The target is a Deinococcus protein containing a DNA mimic protein DMP19 C-terminal domain, and the sequence used may be just one domain of it. The site is a largely helical surface bordered by loops, with aromatic and charged side chains close together.

Target sequence: MTDPTPEPSPIRDLSGPPLARLARQALRTWAAGEPQSGLLARLPDPERLAVMAWWMDGQVKNGSFVQWHVNGLSTHAPELAAYDAGKGPHADQVAELLRAVHAQLQAPAGPDVAALHALSRQYFDVSDLAVDELSAALAR

The binder is a nanobody, numbered sequentially along its chain rather than by an antibody scheme. It starts as: EVQLVESGGGLVQAGGSLGLSCSASGLTLSNLGVGWYRQAPGKQREFVARILTSGSTYYADTVKGRFTISRDNAKNTVYLQMNSLKPEDTAVYYCSSFYFFDGKYWGQGTLVTVSS

In silico complex, binder last:
């Protein structure tokens, strides 16, 4: 047996944490040409919320809350704040950050880009632990 | 298959410097946000630094001014230059990329030990 195995690192697990696995499973049902809103409307809540949380995490980690907003996904901020609340201390912090992002989006002059960047910096401090806490809640 | 491989860890005296690398196969890092994280024994994993697709960089307060994240697109590699190292920086350092995978996709890590 000389073939290298991809398994030596548990961190490399392609299945990922439960939150990510549930989101990926739901996304495999996304039909070609189906709009994002159609997918989200037909998914059951556990899958839908997992997809929304997964998309938010990826958008913010790629381009901050500004990218999340420009791509039209920030309308989910209140619902994702409610989803994170009570799931653990880091998820609670994410819930607070999402409420602050939402408040920026409600400003009459539009969101303050510098504020969104500052909130993104705080998100990076806690986000992976928050994903772990959301995942632990799913595994129960 | 996607693999992230960290390298460059080792033993260094306090005040010293060390450069870490994160190389990828199966992923094009130039189009993704890439993060560095660390975990000391018995502690929770903590964020260290991130580089966004725009090239913008972010640092944890504990490392700002001492660590620099950068990207070399030609080599599909992200670097973490660590200067003015302290014993508190002792940890296993991991890189991670999230856009094509679930945000928990990590390499095996590279150990950095800073002696006093």
């Amino acid at each position: 047996m000389t073939d290298p195995t991809p398994e030596p690192s548990p961190i490399r697990d392609l299945s990922g944490p439960p939150l990510a696995r549930l989101a990926r499973q739901a996304l495999r049902t996304w039909a070609a040409g189906e709009p994002q809103s159609g997918l989200l409307a037909r998914l059951p809540d556990p899958e839908r919320l997992a997809v929304m949380a997964w998309w938010m995490d990826g958008q913010v980690k790629n381009g901050s809350f500004v990218q999340w907003h420009v791509n039209g996904l920030s309308t989910h901020a209140p619902e994702l704040a409610a989803y994170d609340a009570g799931k653990g201390p880091h998820a609670d912090q994410v819930a607070e950050l999402l409420r602050a992002v939402h408040a920026q989006l409600q400003a009459p002059a539009g969101p303050d880009v510098a504020a969104l960047h500052a909130l993104s910096r705080q998100y990076f401090d806690v986000s992976d632990l928050a994903v772990d806490e959301l995942s632990a809640a799913l595994a129960r | 298959e996607v693999q992230l491989v960290e390298s460059g860890g080792g033993l260094v005296q306090a005040g010293g410097s060390l450069g870490l690398s994160c190389s990828a196969s199966g992923l094009t890092l130039s189009n993704l946000g890439v993060g560095w994280y660390r975990q000391a024994p018995g502690k929770q994993r903590e964020f260290v630094a991130r580089i966004l697709t725009s090239g913008s960089t972010y640092y944890a307060d504990t490392v700002k001014g001492r660590f620099t994240i950068s990207r070399d697109n030609a080599k599909n590699t992200v670097y973490l230059q660590m200067n003015s190292l302290k014993p508190e920086d002792t940890a296993v350092y991991y890189c991670s990329s999230f856009y094509f995978f679930d945000g928990k996709y990590w390499g095996q890590g590279t150990l950095v030990t800073v002696s006093s």

All structures and binding outcomes here are computational predictions, and none comes from an experiment. Each trial makes swaps in the template, the best design so far. At the start, the binder's CDR1 and CDR2 loops hydrogen-bond to target Asn62, while CDR2 and framework Phe47 lie against target Phe124.

What does R50K/Y105T do? The variant ranks lower, so the template stays. In CDR2, Arg50 packs against target Lys61 and Phe124 despite sharing the lysine's charge, and CDR3's Tyr105 rests on target Arg12. No reliable pose emerges for the variant, so the loss cannot be traced to either swap.

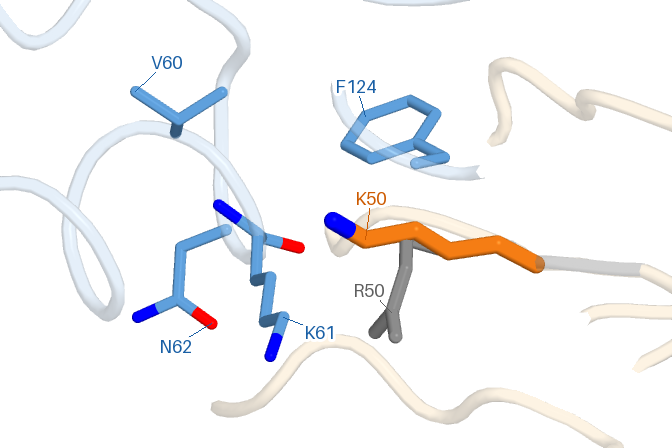
R50K, laid onto the earlier pose near target Lys61 and Phe124, with the old side chain gray, the new one orange and target residues blue. Throughout, dashed lines are the polar contacts of just the one model drawn; the text goes by what most predictions agree on, which may be fewer bonds.

How does F101G/D102E, in CDR3, fare? It is expected to be a stronger binder and becomes the template. Phe101 only grazes target Trp54, and Asp102 has no stable partner. In a shifted pose, Gly101 brushes target Ile11, while Glu102 brushes Pro10, Asp13 and Arg24. Glycine's flexibility or glutamate's reach may help, but such faint contacts do not explain the gain.

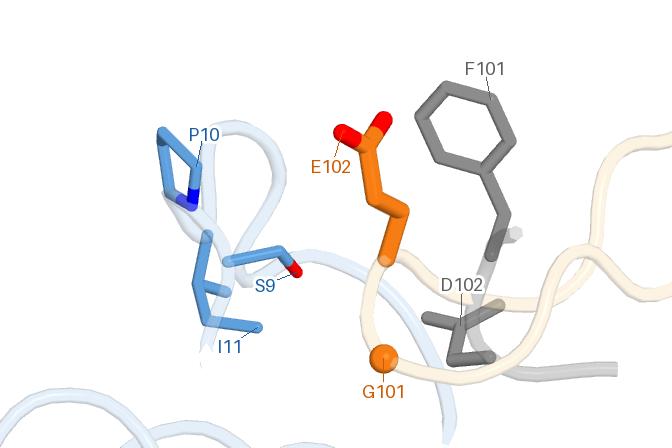
F101G/D102E near target Ser9, Pro10 and Ile11, with the old binder laid onto the new pose.

What comes of L52V/F98Y? It ranks level with the template and is not kept. CDR2's Leu52 covers target Asn62, Gly63, Ser64 and Phe124, whereas the shorter valine reaches only Asn62 and Gly63. In CDR3, Tyr98 retains phenylalanine's packing on target Trp54 and Gly58, but trades a backbone hydrogen bond to Asn62 for bonds to Trp54. The pose shifts, and gains and losses may cancel.

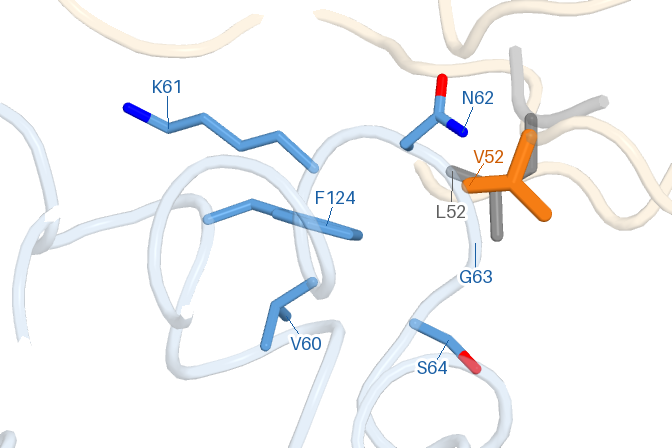
L52V beside target Asn62, Gly63, Ser64 and Phe124.

And F100I on its own? This CDR3 swap is expected to reduce affinity and is dropped. Phe100 packs on target Trp55, while isoleucine finds no lasting contact. The pose moves and binder Tyr105 meets target Arg12, without making up the loss. A flat ring probably fits here better than a branched chain.

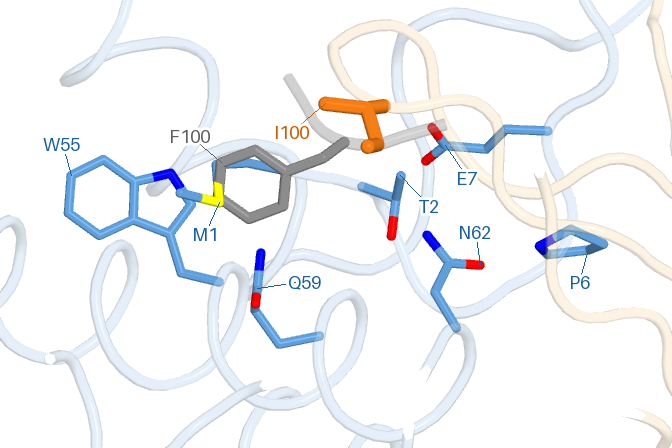
F100I near target Trp55, Gln59 and Asn62.

Where does Y58F/Y99D land? It scores above the template and replaces it. CDR2's Tyr58 hydrogen-bonds to target His117 and packs on Arg121 and Phe124. In a shifted pose, phenylalanine packs on all of them, suggesting that the ring matters more than the hydroxyl. CDR3 position 99 has no steady partner before or after, and the credit cannot be divided.

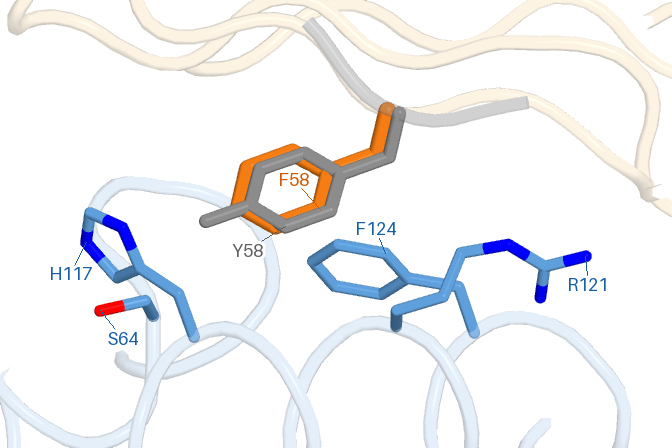
Y58F among target His117, Arg121 and Phe124.

What happens with F98G/E102Q? Predicted binding is essentially unchanged, and the template stands. Glycine gives up Phe98's packing on target Trp54 and Gly58. Glu102 makes a backbone hydrogen bond to target Arg24, whereas Gln102 bonds to Ser9 and Pro10. As the pose shifts, binder Thr53 and Phe100 lose some contacts but reach target Asp3 and Pro4, respectively, which may offset the missing ring.

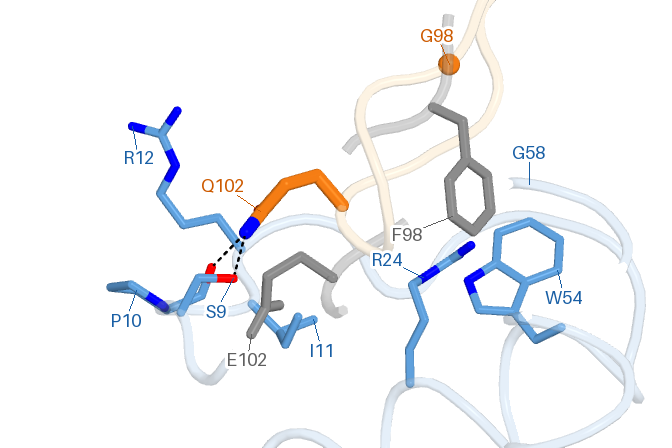
F98G/E102Q with target Ser9, Pro10, Arg24, Trp54 and Gly58.

How does Y59H/Y105N compare? The result is a predicted gain, and both swaps carry forward. CDR2 position 59 hydrogen-bonds to target Arg121 through its backbone with either side chain. Tyr105 packs on target Ile11 and Leu14, which Asn105 lets go. Meanwhile, binder Phe98 gains a backbone bond to target Asn62 and Phe100 gains packing on Gly58, so CDR3 may settle better.

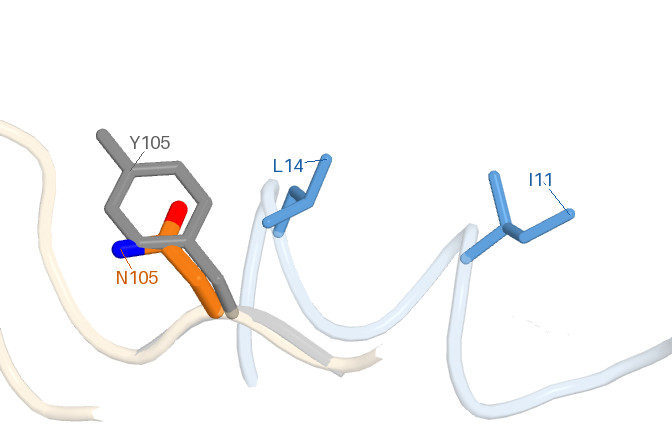
Y105N near target Ile11 and Leu14.

What about R50Y/F100D? It is expected to be a much weaker binder and is discarded. Tyr50 preserves arginine's hydrogen bond to the backbone of target Lys61 and its packing on Lys61 and Phe124. Phe100, however, lies across target Trp54, Trp55, Gly58 and Gln59, while aspartate merely skims Ile11 and Trp54. A small charged group probably suits this aromatic patch poorly, though either swap may contribute. The pose also shifts, and binder Leu52 leaves target Asn62.

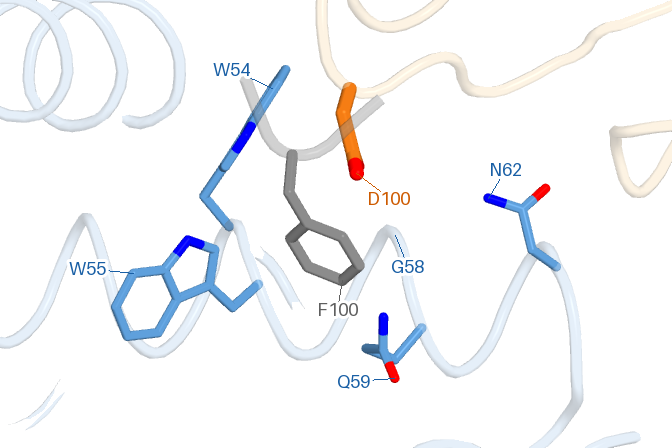
F100D beside target Trp54, Trp55, Gly58 and Gln59.

What if N105Y restores the tyrosine? The variant scores below the template, so asparagine stays. Neither side chain holds a steady target contact here, yet binder Phe98 loses its packing on target Asp57 and its backbone bond to Asn62. Position 105 seems to act indirectly, perhaps through the shape of CDR3.

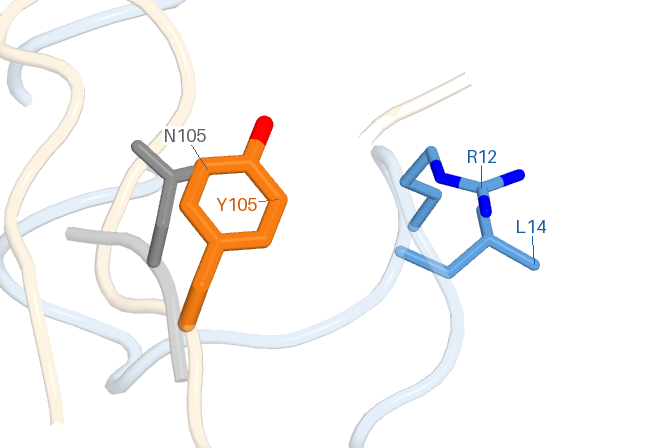
N105Y near target Arg12 and Leu14.

How does R50V/F98H turn out? It brings a predicted loss and is set aside. Val50 still touches target Phe124 but loses arginine's contacts with Lys61. His98 packs on target Trp54, Asp57 and Gly58 as phenylalanine does, with hydrogen bonds to the Trp54 and Gly58 backbones replacing the one to Asn62. A new salt bridge from binder Arg45 to target Asp128 does not rescue the pair.

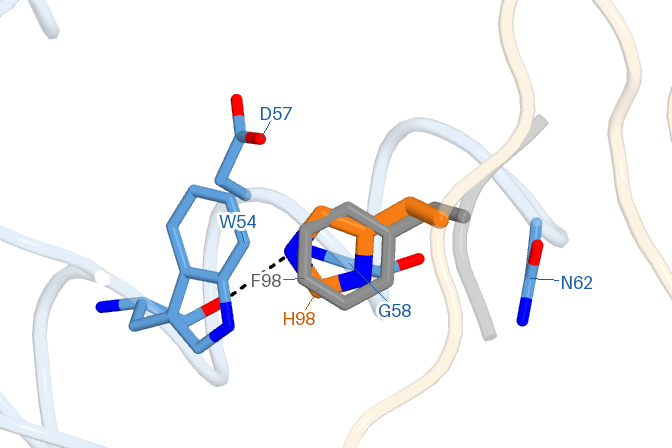
F98H with target Trp54, Asp57, Gly58 and Asn62.

And R50V/F58E? This variant ranks far lower, leaving the template in place. Arg50 and Phe58 both pack on target Phe124, and the variant has no dependable pose. Glutamate might seem a match for target Arg121, but removing both large side chains plausibly costs too much packing.

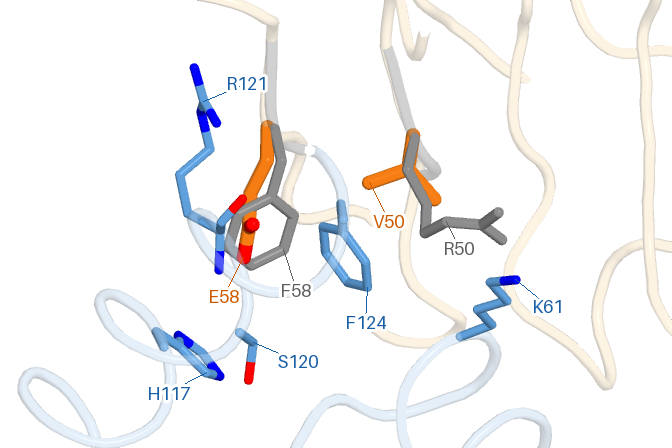
R50V/F58E, laid onto the earlier pose near target Lys61, His117, Arg121 and Phe124.

What does S54D do in CDR2? It is expected to enhance affinity and joins the template. Ser54 has no regular partner, whereas aspartate packs against target Met1, and binder Gly101 gains a backbone hydrogen bond to target Arg24. The gain belongs to this swap, although a contact with a chain end, often mobile, is a tentative explanation.

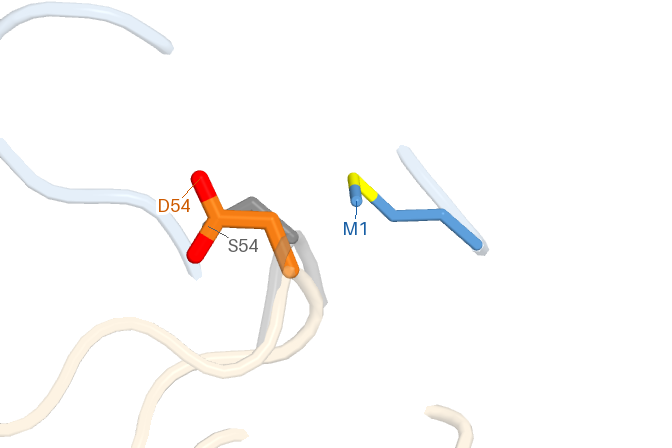
S54D beside target Met1.

Where does L52F/S56G leave the design? It scores far below the template and is dropped. Leu52 lies along target Asn62, Gly63 and Ser64, but Phe52 touches only Gly63, and the binder adopts a different pose. Gly56 loses serine's faint contact with target His117. The ring may be too bulky for this turn, though added flexibility in CDR2 could also matter.

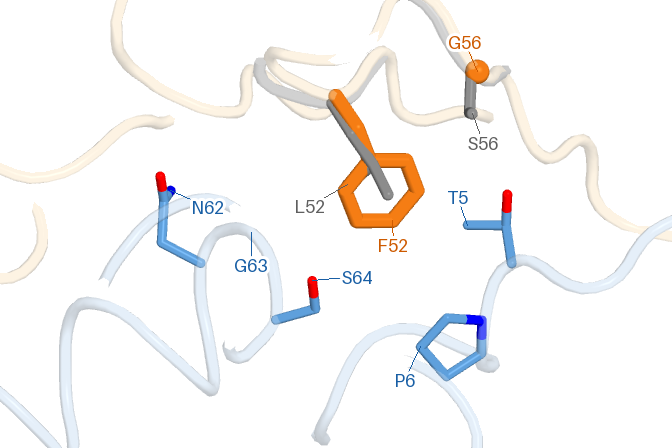
L52F/S56G near target Asn62, Gly63 and Ser64, with the old binder laid onto the new pose.

What if H59Y/G101F brings back the starting residues? Affinity is expected to fall, so the template holds. Position 59 keeps its backbone bond to target Arg121. Phe101 packs on target Trp30 but lacks glycine's backbone bond to Arg24, and binder Phe100 moves from target Gly58 and Gln59 toward Leu27 and Trp54. The new packing may come at the cost of a better loop placement.

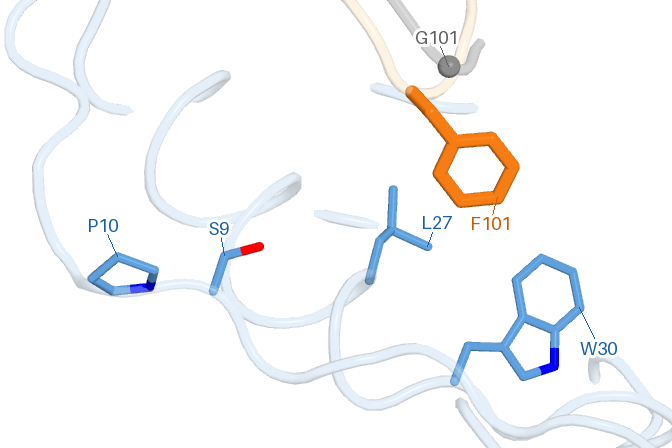
G101F near target Leu27 and Trp30.

How does G33A/F98I fare? It is a large predicted loss and is not adopted. CDR1's Gly33 and CDR3's Phe98 both hydrogen-bond to target Asn62 through their backbones, and Phe98 packs on Trp54, Asp57, Gly58 and Lys61. The variant yields no trustworthy pose. Since an earlier variant tolerates glycine at 98, crowding by alanine's methyl or isoleucine's branch is a plausible cause.

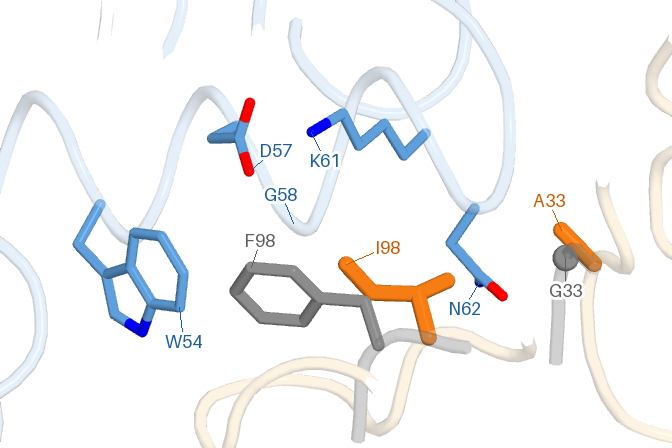
G33A/F98I with target Trp54, Asp57, Gly58, Lys61 and Asn62.

What does R50I do alone? It ranks far lower, and arginine stays. Isoleucine still packs on target Lys61 and Phe124, but its side chain cannot hydrogen-bond to the Lys61 backbone. The pose shifts, and binder Phe47, Phe98 and Phe100 lose contact with target Arg121, Asp57 and Trp55, respectively, although binder Arg45 gains a salt bridge to Asp128. Arginine's reach and bonding together seem to position the binder.

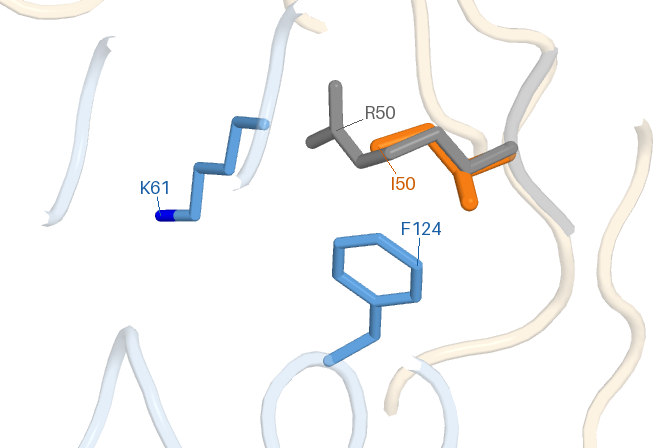
R50I beside target Lys61 and Phe124.

The best design carries S54D/Y58F/Y59H/Y99D/F101G/D102E/Y105N. It ranks far above the start, with a confidently predicted interface.

Final sequence: EVQLVESGGGLVQAGGSLGLSCSASGLTLSNLGVGWYRQAPGKQREFVARILTDGSTFHADTVKGRFTISRDNAKNTVYLQMNSLKPEDTAVYYCSSFDFGEGKNWGQGTLVTVSS

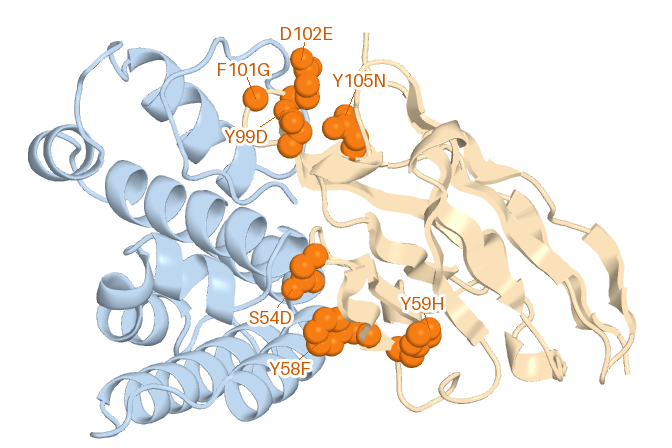
The whole final complex, with the target pale blue, the binder pale orange and side chains that differ from the start as orange spheres.

The predictions favor a binder that grips the target's Lys61 to Ser64 stretch with Gly33, Arg50, a medium-sized Leu52 and hydrogen-bonding Thr53. Rings cover the surfaces on either side: Phe47 and Phe58 on target Arg121 and Phe124, and Phe98 and Phe100 on the helix from Trp54 to Lys61, with position 98 the more tolerant. Salt bridges complete the modelled interface, joining binder Asp61 to target Arg121, Glu102 to Arg12, and Lys104 to Asp57 and Asp128.

The predictions also favor aspartate at binder position 54, asparagine over tyrosine at 105 and, less certainly, glycine at 101. They argue against replacing Arg50 or removing the ring at 100. On the evidence of paired swaps only, they also discourage extra bulk at 33 or 52 and an acid at 58.